Interviewer: The target is the hydrogenase maturation factor HypA from Eubacteriales: MHELSVTKSVLQLVIKHAEANKVSKVVGVKLEIGEMRDIVEDLMQKCFLFMARGTVAEGAAVKINVIPLTCICRDCNEVFPVDSHKGFDNLSCPKCGGINLVPYTGQEFFIKEIDVV

The starting nanobody, numbered sequentially rather than by an antibody scheme, is: QVQLVESGGGLVQAGGSLRLSCAASGSIYEIALMGWYRQAPGKQRDFLAVIDLSGSTDYADSVKGRFTISRDNAKNTAYLQMNSLKVEDTAVYYCAAIENTPDDKAYWGQGTQVTVSS

A model of the two together, with the target as the first chain:
């Protein structure tokens, strides 16, 4: 996922929310983003600073909570963390050794909070 | 202190082309983002285009397909190629930049006038 396009989408949603609720100033945006989205936090914050100029969200603080990557084993229902650098290749359940694994967390993307004045 | 100097503005006929340049100086850091805004008389400053260090770009819908942003990282210079210009593209065009530092400082250029005649 590309930081510029993702940031544009977030900003459009924030502006739409502000217009619908007749908010004149957005001062903060809190995001929850799964680790699998592969978002560079600093770059996304810079993209938002850049693109928000001249909008209701100009100068808003952007906070990103990264949700860690985990899998669930379909054989034994164990939930365990996954090293994002290794991905899913050659991965087995640490409890039962099974290979029937699916992503559990780490794919999230949502706006948790929009702070206004 | 980062200084941005725009050049390449001027008068052009509708349907014509113009290339703007923005040179960044005075920074010991890479410039993480460079881009362009414009402000028509009596209007707000509008986002046009942005480019990052990797060369990834984004555009306002109003200029997508007509305008192309590029950069030369060695020179800390961004370019805006503007094709198929319309009278409504008449504005002051501003360069903007953000350094690749933790403090997220943003800089504006002085602006360059682009006038598109019919």
């Amino acid at each position: 996922m590309h930081e510029l396009s993702v940031t544009k989408s977030v900003l459009q949603l924030v502006i739409k929310h502000a217009e619908a609720n007749k908010v004149s100033k957005v001062v903060g945006v809190k995001l929850e983003i799964g680790e699998m989205r592969d978002i560079v936090e600093d770059l996304m914050q810079k993209c938002f600073l850049f693109m928000a100029r001249g909008t209701v969200a100009e100068g808003a603080a952007v906070k990103i909570n990264v949700i860690p990557l985990t899998c669930i084993c379909r054989d034994c229902n164990e939930v365990f963390p996954v090293d994002s650098h290794k991905g899913f290749d050659n991965l087995s359940c640490p409890k039962c050794g099974g290979i029937n694994l699916v992503p559990y967390t780490g794919q999230e993307f949502f706006i948790k909070e929009i702070d206004v004045v | 202190q980062v200084q941005l100097v725009e050049s390449g503005g001027g008068l052009v006929q509708a349907g014509g082309s113009l290339r703007l340049s923005c040179a960044a100086s005075g920074s010991i850091y890479e410039i993480a983002l460079m881009g362009w805004y414009r402000q028509a008389p009596g209007k707000q400053r509008d986002f046009l285009a942005v480019i990052d260090l990797s060369g990834s770009t984004d555009y306002a819908d109003s200029v997508k397909g007509r305008f192309t942003i590029s950069r030369d990282n060695a020179k800390n210079t961004a370019y805006l190629q503007m094709n198929s210009l319309k009278v409504e593209d008449t504005a002051v065009y501003y360069c903007a930049a953000i350094e690749n530092t933790p403090d997220d400082k943003a800089y504006w250029g002085q602006g360059t006038q682009v006038t598109v005649s019919s």

Where does it sit?

Designer: On a mostly helical patch of the target, including L4, K8, D42, L43, K46, C47, L49, F50 and M51, with H2 and R53 in loops. Every structure here, and every gain or loss of binding, is computed rather than measured. Each mutant is compared with the baseline, the best design so far.

Interviewer: Binder V50, in CDR2, rests against target L4 and F50. Would V50T outcompete the baseline?

Designer: No, it is predicted to lose badly, with no reliable pose. Threonine has valine's shape, so the likely problem is a hydroxyl in a greasy spot.

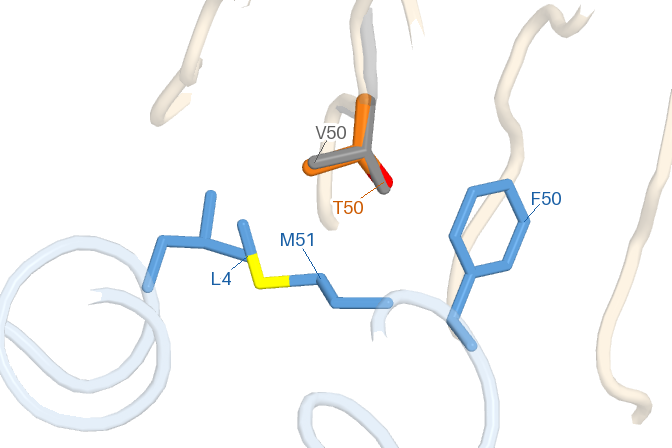
V50T overlaid on the earlier pose near target L4, F50 and M51, with the old side chain gray, the new orange and target residues blue. Here and below, any dashes link polar atoms that lie close in one sampled model; the discussion ignores those that don't recur across predictions.

Interviewer: Binder G35 grazes target F50, I98 packs against K46, L49 and F50, and A106 brushes R53. Do G35E, I98P and A106K together strengthen or weaken the complex?

Designer: They greatly weaken the predicted complex, leaving its pose uncertain. A charge beside F50, a proline distorting CDR3 or a lysine near R53 could each be responsible.

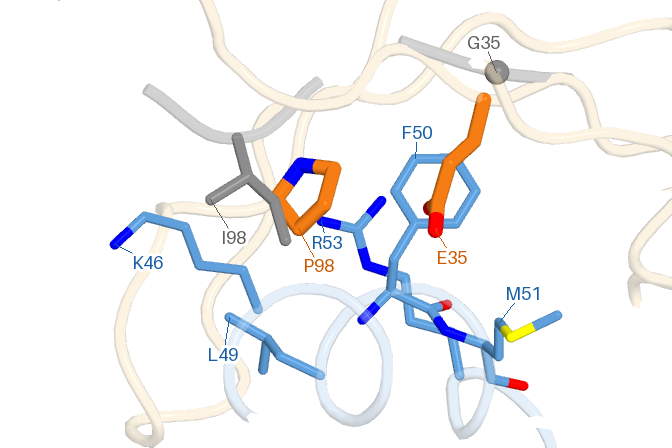
I98P and G35E on the earlier pose, with target K46, L49, F50 and R53.

Interviewer: In CDR3, D104 forms a salt bridge with target K46 but lies near the like-charged D42. Is D104Y at least as good as the baseline?

Designer: No, it falls short in the prediction, and no dependable pose emerges. The bridge probably matters more than the repulsion.

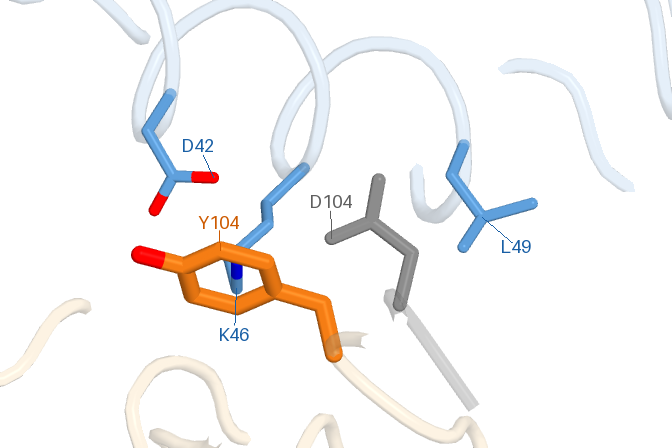
D104Y on the earlier pose, with target D42, K46 and L49.

Interviewer: In CDR2, D52 skims target H2, L4 and L43, while S56 hydrogen-bonds to H2. Do D52H and S56D make the binder less sticky?

Designer: No, stickier, by the prediction, so this becomes the baseline. Both new residues lie against target M1, and D56 hydrogen-bonds to its backbone, while binder A32 slips off K46. Gripping the target's N-terminus may help, but neither substitution can take the credit alone.

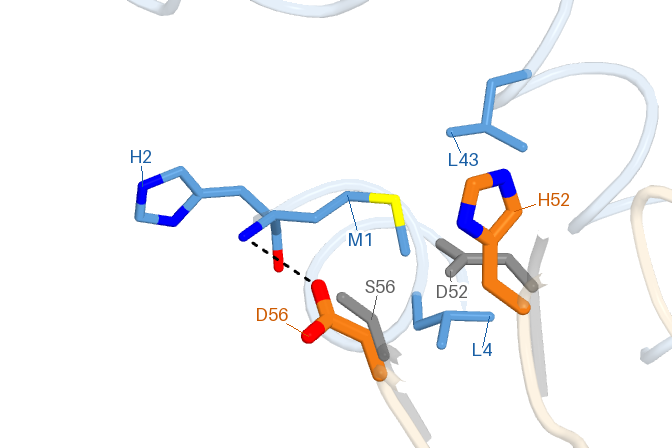
S56D and D52H with target M1, H2, L4 and L43.

Interviewer: Binder V50 touches target L4 and F50; D58 touches L4 and M51 and pairs with K8. What happens with V50S and D58Y?

Designer: Predicted binding gets much weaker, with no trustworthy pose. Position 50 again receives a hydroxyl, which might be enough, although tyrosine also gives up a salt bridge.

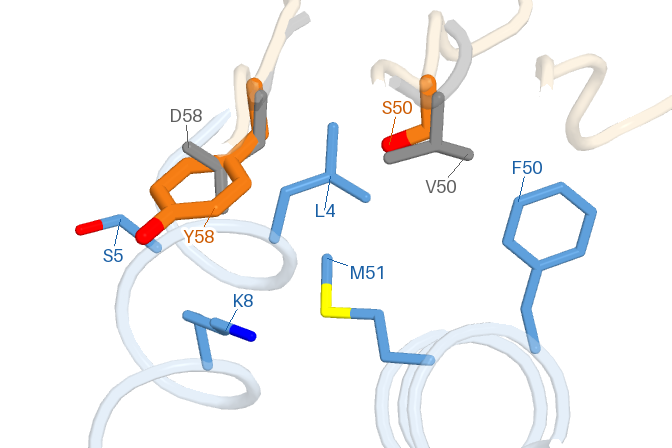
D58Y and V50S with target L4, K8, F50 and M51.

Interviewer: In CDR3, A96 meets target F50, I98 meets K46, L49 and F50, and D104 bridges to K46. Would a mutant with A96F, I98W and D104M beat the baseline?

Designer: No, it is expected to lose heavily. The binder docks differently, with F96 against target L4, L43 and C47, and W98 and M104 around K8 and M51. The original fit probably cannot hold so much bulk.

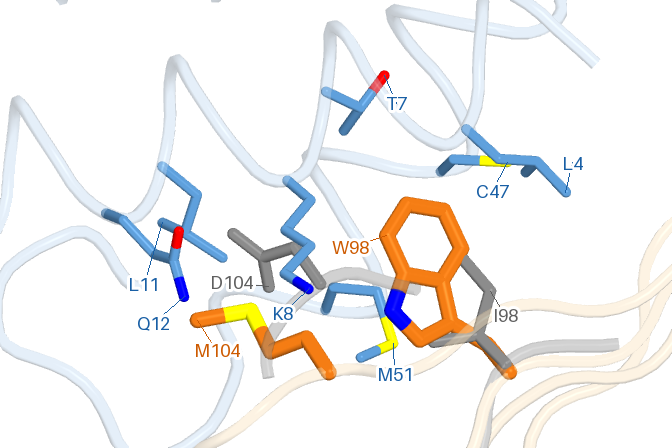
I98W and D104M near target L4, K8, L11 and M51, with the old binder laid onto the new pose.

Interviewer: Binder D58 contacts target L4 and M51 and bridges to K8. Does D58E strengthen or weaken the complex?

Designer: It strengthens the modelled complex and is carried forward. The partners are unchanged, so contacts alone don't explain it. Perhaps the longer side chain reaches K8 more comfortably.

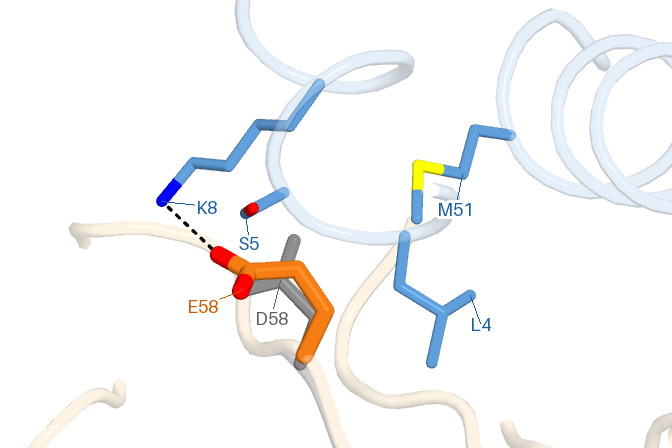
D58E with target L4, S5, K8 and M51.

Interviewer: A32, in CDR1, now just grazes target K46. Does A32Y clear the bar set by the baseline?

Designer: No, it is predicted to fall short. Y32 packs against target L43 and K46, and binder D104 picks up L49. Those added contacts don't explain a loss, though the ring may crowd K46.

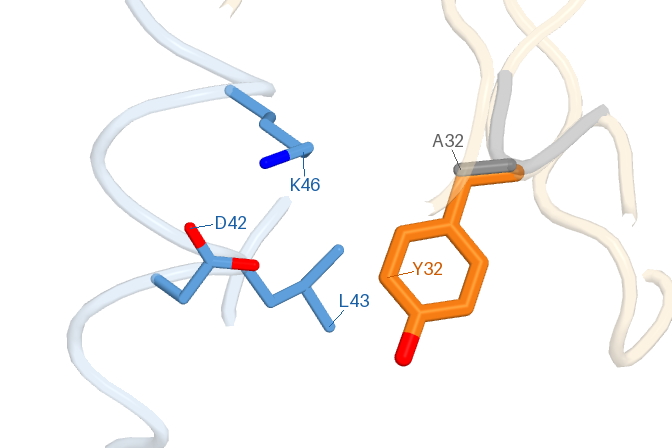
A32Y with target D42, L43 and K46.

Interviewer: S54, in CDR2, brushes target M1. Is the binder less sticky with S54G?

Designer: No, about equally sticky in the model, and the baseline stays. Glycine makes no lasting contact, so the serine apparently contributes little.

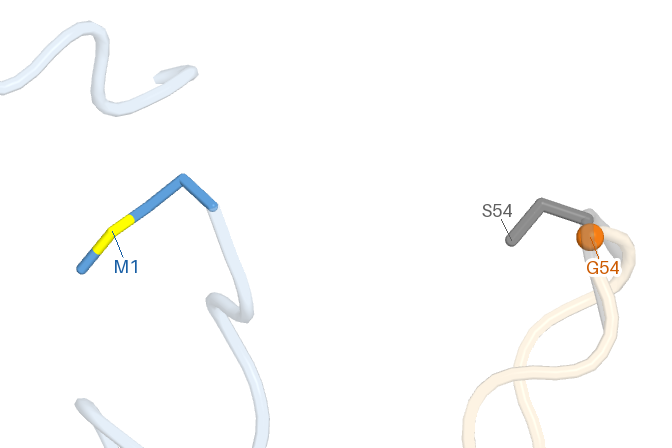
S54G with target M1.

Interviewer: Binder V50 sits against target F50. What happens with V50G?

Designer: Computed binding gets weaker. Glycine hardly reaches target L4 or F50, and binder H52 loses M1. Alongside the threonine and serine mutants, this suggests the position needs nonpolar filling, and that a gap costs less than a hydroxyl.

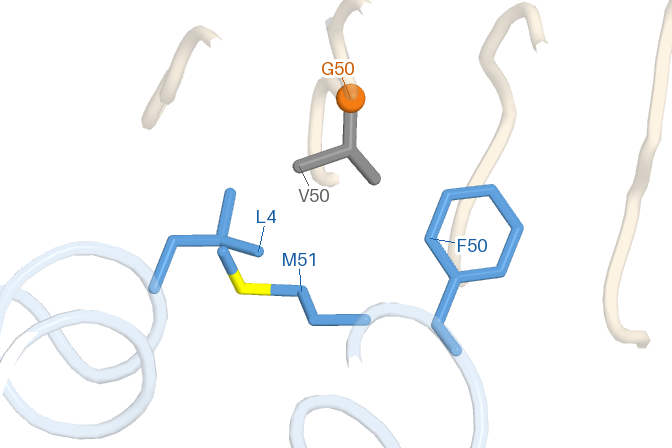
V50G with target L4, F50 and M51.

Interviewer: E30, in CDR1, has no steady partner, and the backbone of T101, in CDR3, hydrogen-bonds to target K46. Would E30K with T101S outcompete the baseline?

Designer: Plausibly not; the predictions are evenly matched, so neither is kept. K30 also has no partner, and S101 retains the bond, as expected for one made by the backbone.

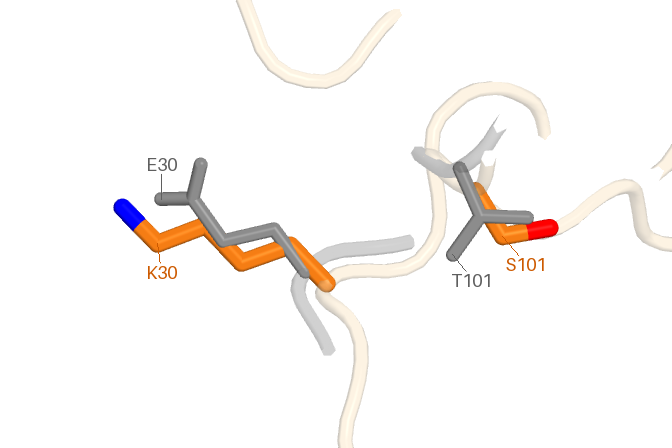
T101S and E30K, with no target residue close enough to draw.

Interviewer: L33, in CDR1, packs against target K46, C47 and F50, and D104 pairs with K46. Do L33V and D104G strengthen or weaken the complex?

Designer: They weaken it, according to the model. V33 no longer reaches C47, and G104 cannot form the salt bridge. Binder A32 and V50 gain some packing, but H52 loses M1, and D56 loses its bond to M1 and nears target E3, a like charge. Either shortened side chain could be to blame.

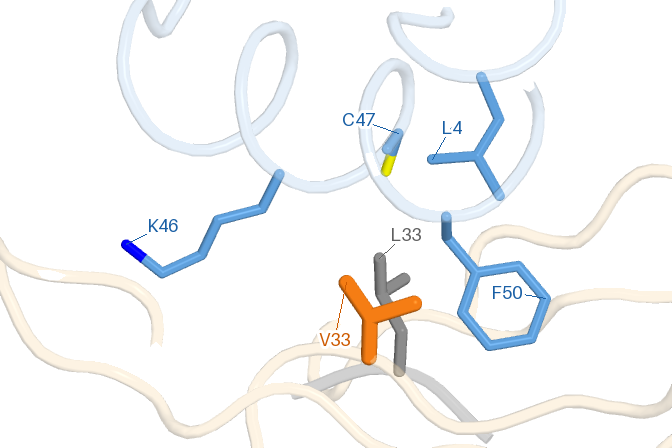
L33V with target L4, K46, C47 and F50.

Interviewer: T57, in CDR2, lightly touches target L4. Is T57V at least as good as the baseline?

Designer: Yes, it is predicted to match it, without replacing it. Valine touches L4 just as lightly, so polarity seems unimportant at this fringe.

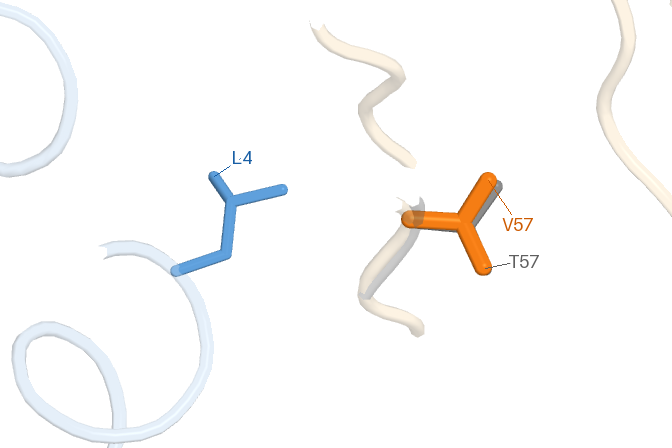
T57V with target L4.

Interviewer: Binder S54 brushes target M1, T101 bonds through its backbone to K46, and A106, in CDR3, grazes R53. Do S54G, T101S and A106L make the binder less sticky?

Designer: No, it is predicted to be stickier, and all three enter the baseline. L106 packs against target F50 and R53, S101 keeps its bond, and G54 has no steady partner. Binder H52 and D56 leave M1, with D56 bonding to H2 instead. Since S54G and T101S looked neutral earlier, leucine's extra nonpolar coverage is the likeliest cause, though it is not tested alone.

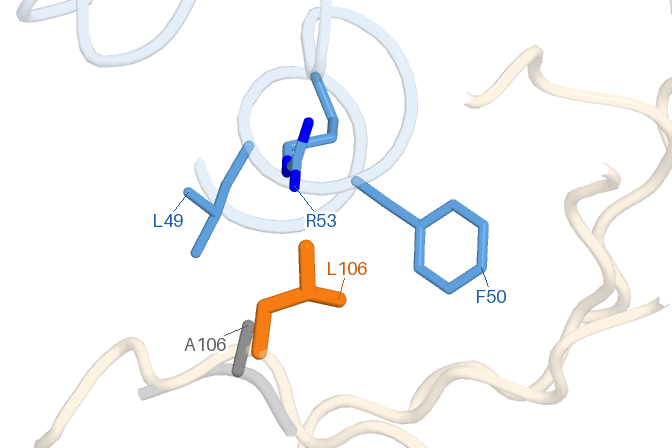
A106L with target L49, F50 and R53.

Interviewer: Binder G35 sits just within reach of target F50. What happens with G35V?

Designer: Predicted binding gets much weaker. The pose changes, putting V35 against target M1. Glycine probably leaves room for the F50 ring, which would also fit the poor result of the mutant containing G35E.

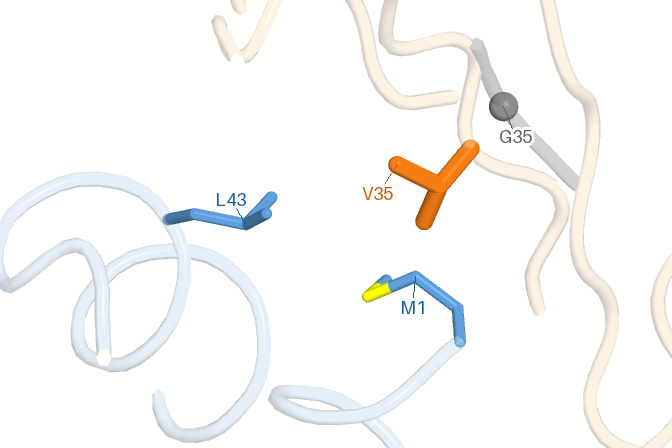
G35V near target M1 and L43, with the old binder laid onto the new pose.

Interviewer: Binder E58 touches target L4 and M51 and bridges to K8. In CDR3, E99 grazes K46, and N100 grazes D42 and K46. Would E58V, E99A and N100D together beat the baseline?

Designer: Plausibly not; they look level in the prediction, and the baseline stands. V58 still packs against L4 and K8 but loses M51 and the bridge. A99 only brushes K46, and D100 puts a like charge near D42. That bridge may be dispensable, unless the other substitutions compensate.

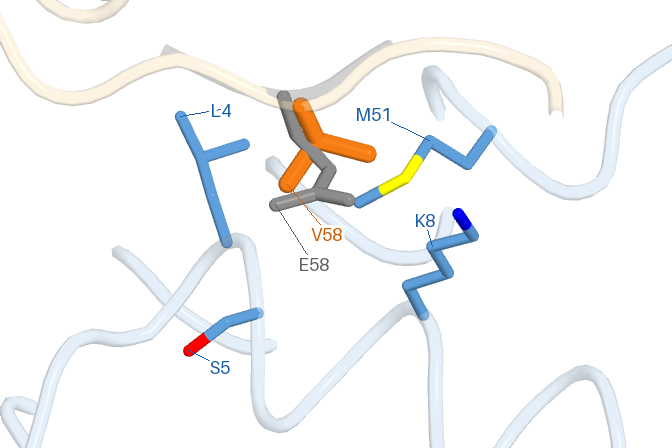
E58V with target L4, S5, K8 and M51.

Interviewer: The backbone of binder S101 bonds to target K46. Does S101G strengthen or weaken the complex?

Designer: Neither, in the model, so serine stays. The bond survives, presumably because it needs no side chain. Elsewhere, binder D56 trades its bond to H2 for contact with M1.

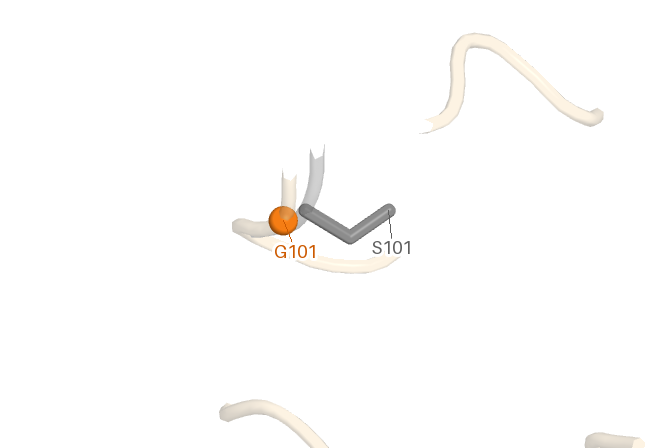
S101G, with no target residue close enough to draw.

Interviewer: Binder E58 spans target L4, K8 and M51. Does E58D clear the baseline's bar?

Designer: No, its predicted binding falls short. Aspartate keeps the K8 bridge and M51 but loses L4, while binder H52 and D56 return to M1 and the H2 bond goes. Packing against L4 may matter, as valine keeps it too. However, aspartate touched L4 earlier and still trailed glutamate, so that is at most part of the explanation.

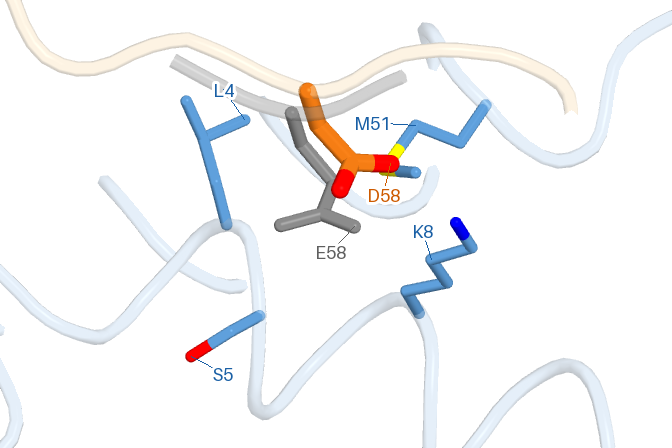
E58D with target L4, S5, K8 and M51.

Interviewer: Which design comes out best overall?

Designer: The one carrying D52H, S54G, S56D, D58E, T101S and A106L. It is predicted to bind far better than the start, with a confidently modelled interface. Its sequence is: QVQLVESGGGLVQAGGSLRLSCAASGSIYEIALMGWYRQAPGKQRDFLAVIHLGGDTEYADSVKGRFTISRDNAKNTAYLQMNSLKVEDTAVYYCAAIENSPDDKLYWGQGTQVTVSS

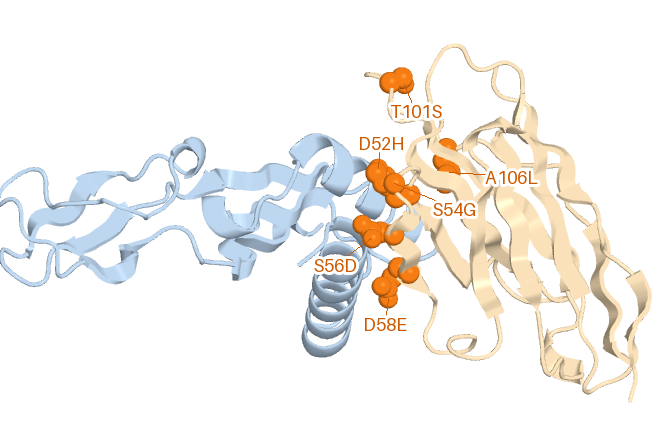
The final complex, with the target pale blue, the binder pale orange and side chains that differ from the start as orange spheres.

Interviewer: What does this target want from a binder?

Designer: The predictions favor a snug, largely nonpolar cradle around target F50, formed by binder L33, Y37, F47, V50, A96, I98 and L106, with G35 leaving room. Y37 also bonds to the F50 backbone and joins L106 and W108 against R53.

Around that core, they favor partners for the target's lysines. K46 pairs with binder D104 and the backbone at 101. K8 pairs with D61, the Y59 backbone and position 58, where glutamate is preferred to aspartate. Binder H52 and D56 are favored as a pair, finishing against target L43 and H2. Positions 30, 54, 57 and 101 appear tolerant of the substitutions tried.

The predictions argue against a hydroxyl or a gap at 50, a larger residue at 35, tyrosine at 32, losing the acid at 104, and loading CDR3 with several bulky side chains at once.